Side-chain edits to a minibinder against a bacterial GxxExxY protein

The target was a bacterial GxxExxY protein. Its site combined one face of a helix, a strand running into the C-terminal tail, and a loop at the N-terminus.

Target sequence: MTELIYKDLSYKITGLIFEIDNIIGHGQSEKVYGDMFEKLLQREKITYKREVYFPIKVEGQLIKKCFFDFLINDKIIIELKANDINYKQVCSQLFKYLKTSNKKLGLIYRFTKGGVRTKRIPLFD

Starting binder, 64 residues: MNYKKLSQEELKEQLEAFVDYLNLPDAGEVISMSIEIVKAMSPELRDELSRKYPKQFKRLEENQ

All structures and binding outcomes here were predicted by computer from a model's assessment of the interface, and none was measured. Each round edited the best binder so far, the template, and was compared with it. Edited positions always belong to the binder, and the residues they touch to the target.

Round 1 made M1Y/E10Y, where M1 had rested against the target's D125 and E10 against F124. Predicted affinity decreased sharply. The variant could not be placed reliably, so although aromatic bulk may have crowded the target's tail, neither tyrosine could be singled out.

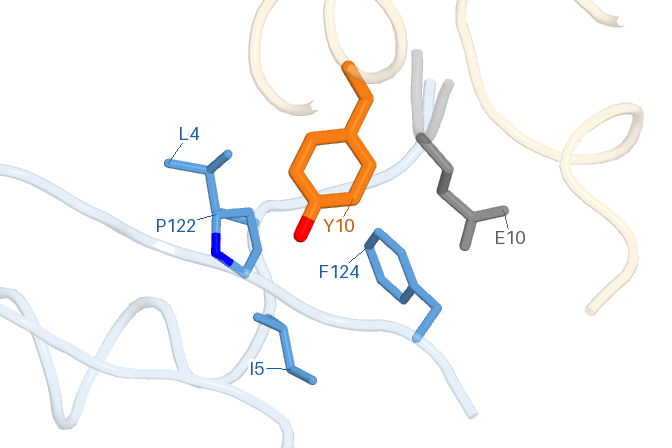
E10Y is shown near L4, P122 and F124, with the old side chain gray, the new one orange and target residues blue. Each close-up shows one of several predicted models, with close polar atoms joined by dashes; the text follows the consensus of the predictions, so the two can differ.

In round 2, E13F replaced a glutamate that formed a salt bridge with R120 and lay against P122 and F124. The modelled interaction became far weaker, with no dependable pose. Losing the charge partner of R120 was a likely cause.

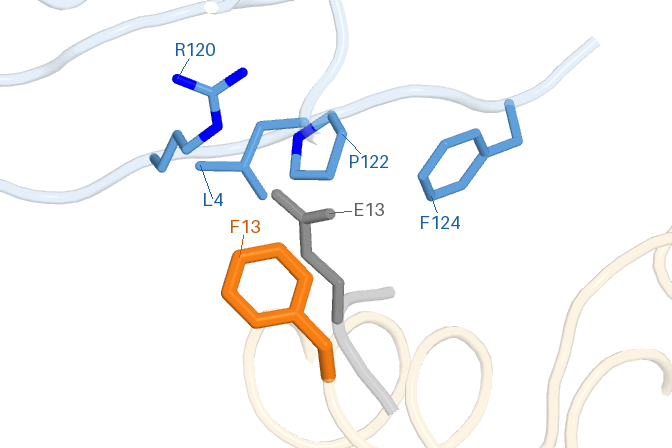
E13F is shown with the target's L4, R120, P122 and F124.

Round 3 tried Q14T. The glutamine had hydrogen-bonded to the backbone of P122 and F124 while leaning on F124. Predicted affinity was much lower, and the binder's position became uncertain. Threonine can form hydrogen bonds too, but was probably too short to reach that backbone.

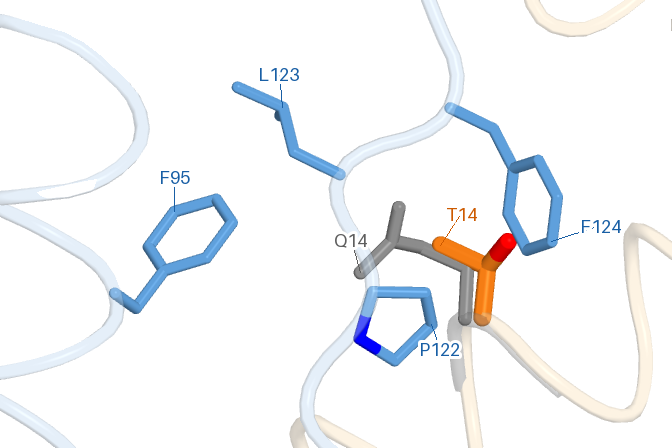
Q14T is laid onto the template's pose beside the target's P122, L123 and F124.

Round 4, Y21N, removed a ring that touched K88, C91 and S92 on the target helix. Predicted affinity was essentially unchanged, and the template stayed. Asparagine still met C91 and S92, and the binder's A17 gained a backbone hydrogen bond to K119. The ring apparently contributed little that could not be offset.

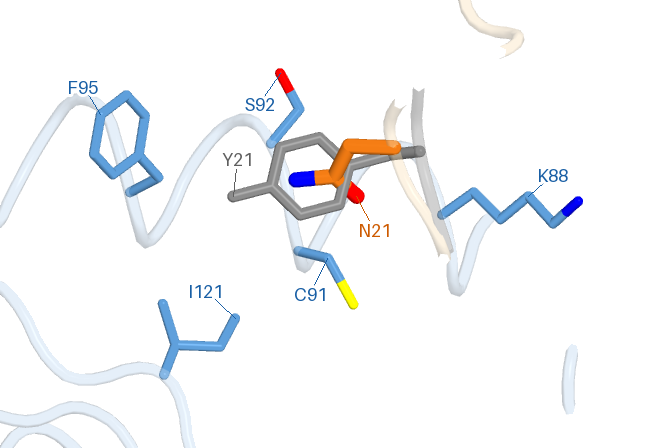
Y21N is shown with the target's K88, C91 and S92.

Round 5 combined E9F/Q14L. E9 had only grazed T2, whereas Q14 held the backbone of the tail. The pair was expected to reduce affinity greatly, and no trustworthy complex emerged. Leucine's side chain cannot hydrogen-bond, a plausible explanation, though E9F may have contributed.

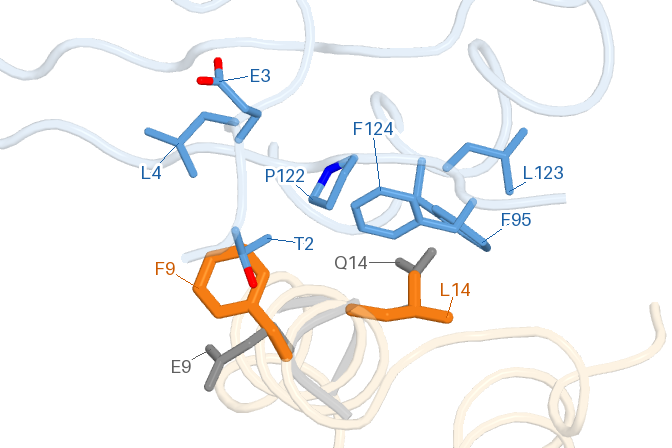
E9F/Q14L is overlaid on the template's pose near the target's T2, L4, P122 and F124.

Round 6 shortened two side chains with E13D/A17G. E13 had paired with R120, and A17 had sat against I121 and P122. The modelled interaction got stronger, and this became the template. D13 kept the salt bridge and the contacts with P122 and F124, and now touched L4, as did the binder's E9. G17 merely brushed the strand from K119 to P122. Smaller residues may have let the binder's first helix settle closer, despite glycine's usual cost to helix stability, but neither edit was tested alone.

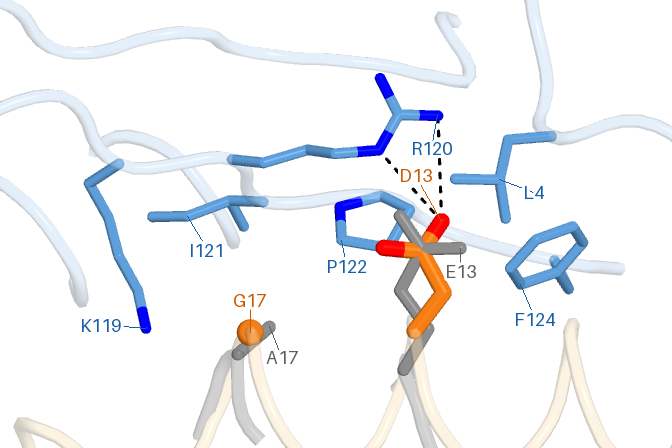
E13D/A17G is shown with the target's L4, K119 to P122, and F124.

In round 7, L6K/D13E replaced a leucine lying on F124 and restored glutamate opposite R120. Predicted affinity decreased. K6 hydrogen-bonded to the backbone of D125 instead, and E13 kept the aspartate's partners, but the binder's E9 came off L4. Either loss of packing could have been responsible.

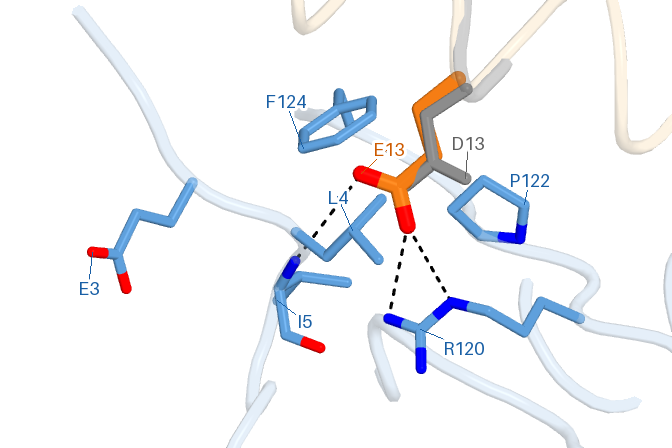
D13E is shown among the target's L4, R120, P122 and F124.

Round 8, Q14L/F18M, changed the glutamine bonded to the tail and a phenylalanine resting on F95. Predicted affinity fell steeply, leaving no reliable pose. The missing amide was again a suspect, here confounded with the loss of an aromatic contact.

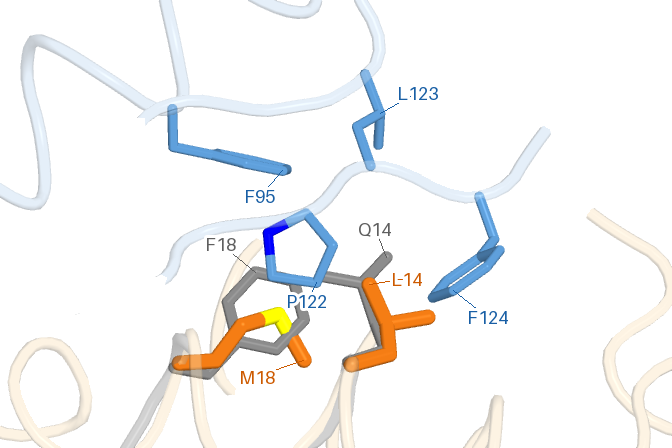
Q14L/F18M is superimposed on the template's pose by the target's F95, P122 and F124.

Round 9 introduced D20A/Y21K. D20 had a hydrogen bond to Y87 and a salt bridge to K119, while Y21 lay along the target helix. The modelled interaction was much weaker, and its geometry unresolved. Removing an acid and adding a base probably suited this lysine-rich surface poorly.

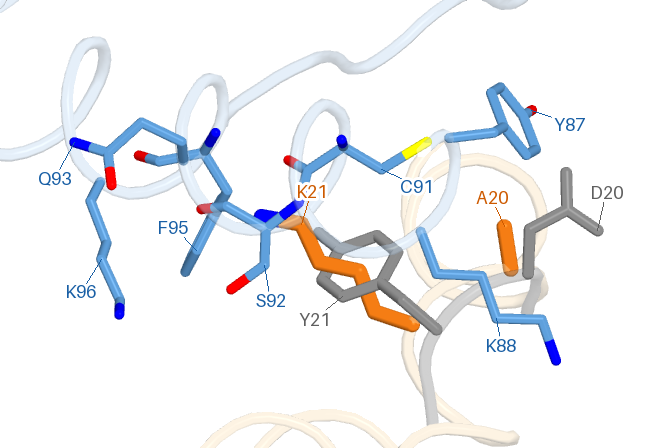
D20A/Y21K is laid onto the template's pose near the target's Y87, K88, S92 and K96.

Round 10 made E10Q/N23E, where E10 had touched T2 and F124 and N23 had hydrogen-bonded to K88. Predicted affinity increased, and both edits were carried forward. Q10 kept those contacts and added a hydrogen bond to the backbone of E3, while E23 lay against K88 and formed a salt bridge. Removing a negative charge near E3 and adding one near K88 both made electrostatic sense, though their shares could not be separated.

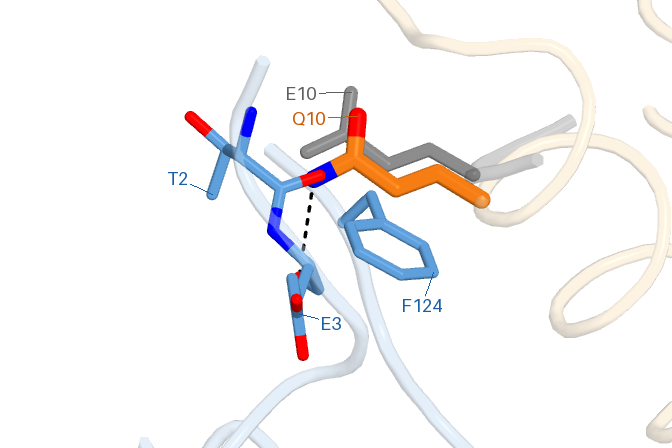
E10Q is shown with the target's T2, E3 and F124.

In round 11, E9D/V30M altered the glutamate against L4 and a second-helix valine against F95. Predicted affinity was far lower. D9 hardly reached E3 and L4, M30 stayed on F95, and the binder's E29 joined it there. Poorer coverage of L4 may have mattered, but these modest shifts did not explain so large a drop.

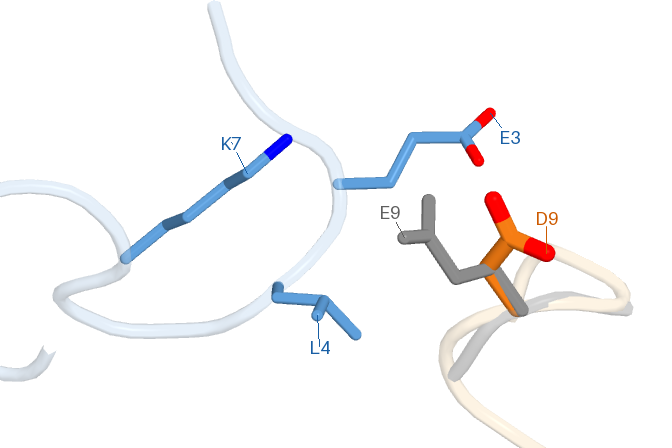
E9D is shown beside the target's E3, L4 and K7.

Round 12 tested L24N in the loop after the first helix, where leucine leaned on K88. The modelled interaction got weaker. N24 hydrogen-bonded to the backbone of K88, and the binder's Y21 left K88 and C91 for F95 and a hydrogen bond with S92. The new polar contacts apparently did not repay the lost nonpolar packing.

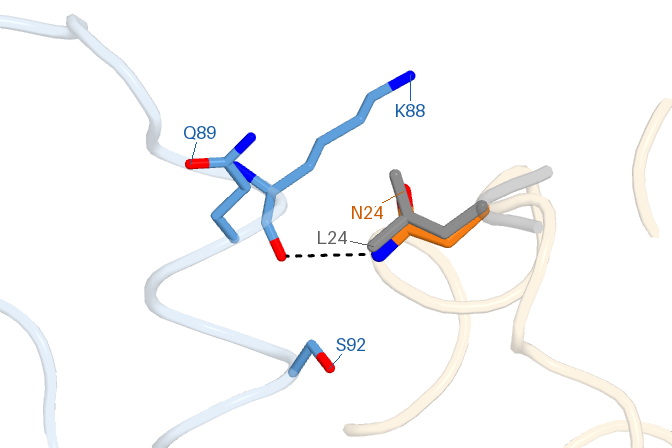
L24N is shown with the target's K88, Q89 and S92.

Round 13, D20Y/L24W, replaced the aspartate linking Y87 and K119 along with that same leucine. The pair was expected to reduce affinity. Y20 spread over Y87, K88, C91 and K119 without the salt bridge or hydrogen bond, and W24 met Q89 and hydrogen-bonded to S92. The binder's Y21 shifted toward F95 and K96, and its M33 lost F95. Added bulk seemed a poor substitute for charge pairing, although either edit could have been at fault.

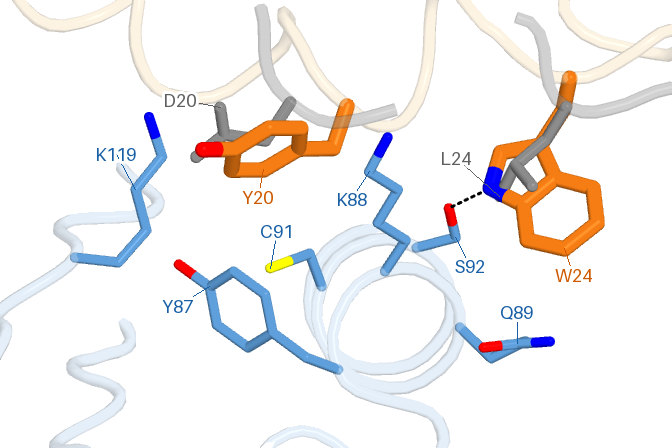
D20Y/L24W is shown with the target's Y87, K88, Q89, S92 and K119.

Round 14 made G17W at the glycine skimming the target strand. Predicted affinity dropped heavily, and the binder found no convincing placement. There was probably no room for an indole ring between helix and strand.

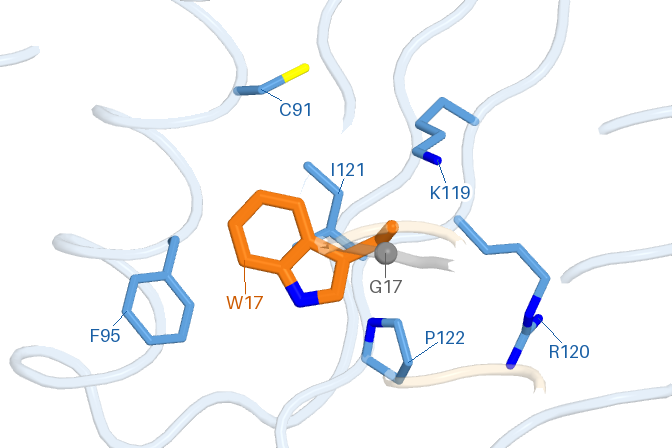
G17W is shown near the target's F95 and K119 to P122.

In round 15, E9L/G17T changed that glycine again, together with the glutamate on L4. The modelled interaction became far weaker, with no pose worth interpreting. Even threonine's small branched side chain may have crowded the strand, though E9L could not be excluded.

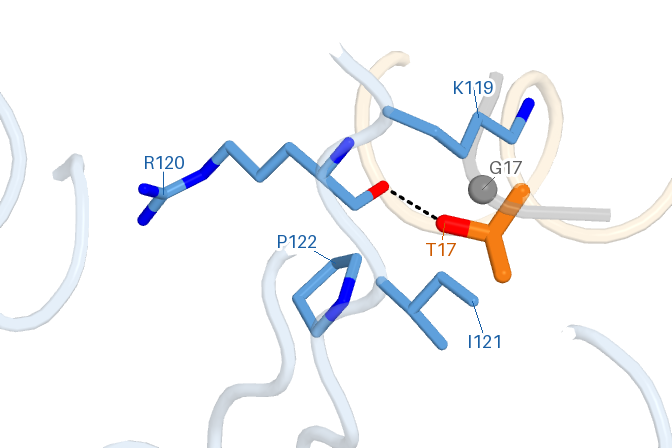
G17T is shown against the target's K119, R120, I121 and P122.

Round 16 tried F18R, exchanging the ring that lay on F95. Predicted affinity was much lower, and the docking uncertain. A charged side chain presumably fitted badly against this nonpolar patch.

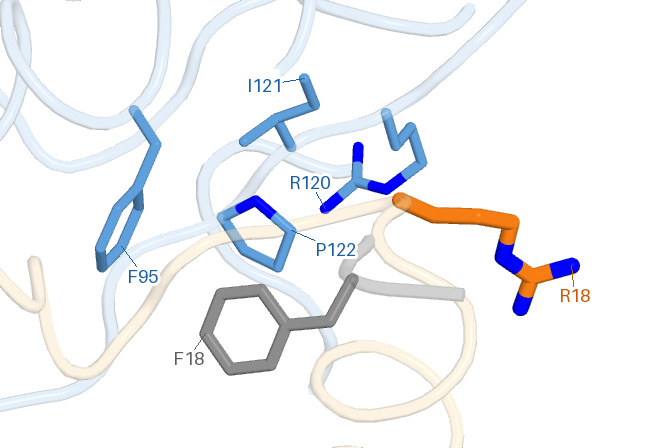
F18R is overlaid on the template's pose beside the target's F95, I121 and P122.

Round 17, D20E, lengthened the acid that engaged Y87 and K119. The edit was expected to enhance affinity and entered the template. E20 retained the K119 salt bridge while lying across Y87, K88, C91 and K119, and the binder's Y21 moved from K88 and C91 toward F95. The extra methylene seemed to give the reach seen with tyrosine without sacrificing the charge.

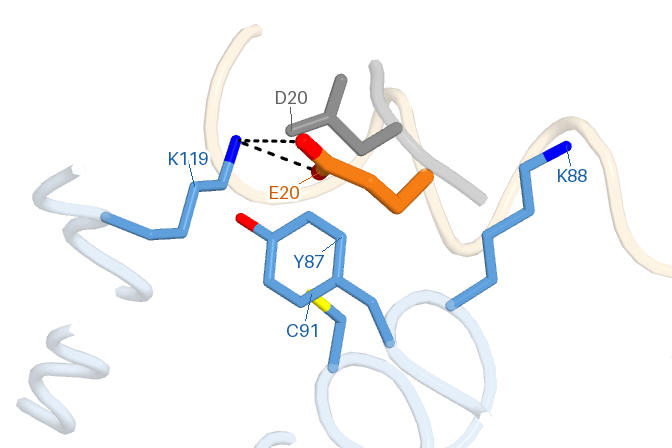
D20E is shown with the target's Y87, K88, C91 and K119.

Round 18 combined D13F/E20T, replacing the acids paired with R120 and K119, respectively. Predicted affinity decreased greatly, and no credible pose remained. Neither new side chain could form a salt bridge, a likely reason in keeping with rounds 2 and 9.

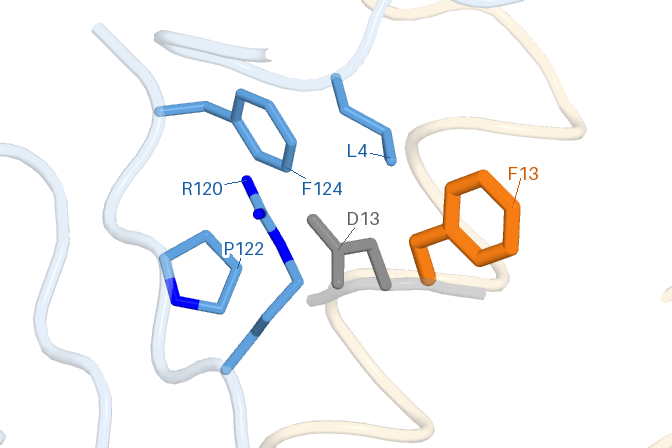
D13F is shown among the target's L4, R120, P122 and F124.

Round 19 made Y21I, at a tyrosine that by then touched S92, F95 and K96. Predicted affinity was higher, and the edit was kept. I21 nestled against C91, S92 and F95, and the binder's E29 also reached F95. A compact hydrophobic group probably fitted this spot better than tyrosine or asparagine, although asparagine had been tried in an earlier template.

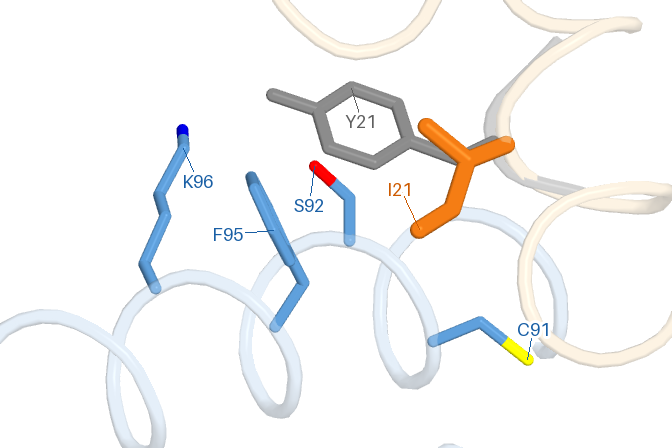
Y21I is shown with the target's C91, S92, F95 and K96.

That variant was the best overall. It carried E10Q/E13D/A17G/D20E/Y21I/N23E, with a confidently modelled interface and far higher predicted affinity than the start.

Final sequence: MNYKKLSQEQLKDQLEGFVEILELPDAGEVISMSIEIVKAMSPELRDELSRKYPKQFKRLEENQ

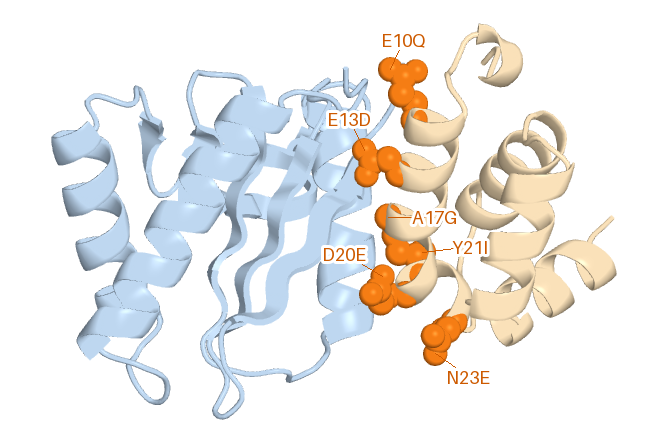
The final complex is shown with the target pale blue, the binder pale orange and side chains that differ from the start as orange spheres.

Taken together, the predictions favored a first helix that presented acids to the target's basic residues: D13 to R120, E20 to K119 and E23 to K88. Length mattered as well as charge, most clearly in the preference for glutamate at position 20. They also favored glutamines that could reach target backbone, Q14 at the tail and, less certainly, Q10 at the N-terminal loop. Position 17 was best kept tiny, as glycine or alanine. Nonpolar contacts completed the preferred interface, with the binder's F18, I21, V30 and M33 around the target's F95, L6 on F124, and L24 along K88 and Q89.

The changes to avoid, by these predictions, were removing the acids at binder positions 13 and 20, losing the amide at 14, adding bulk at 17, and making 18 or 24 charged or polar. The evidence for positions 1, 6, 9, 10, 23 and 30 came only from paired edits, so those preferences remained tentative.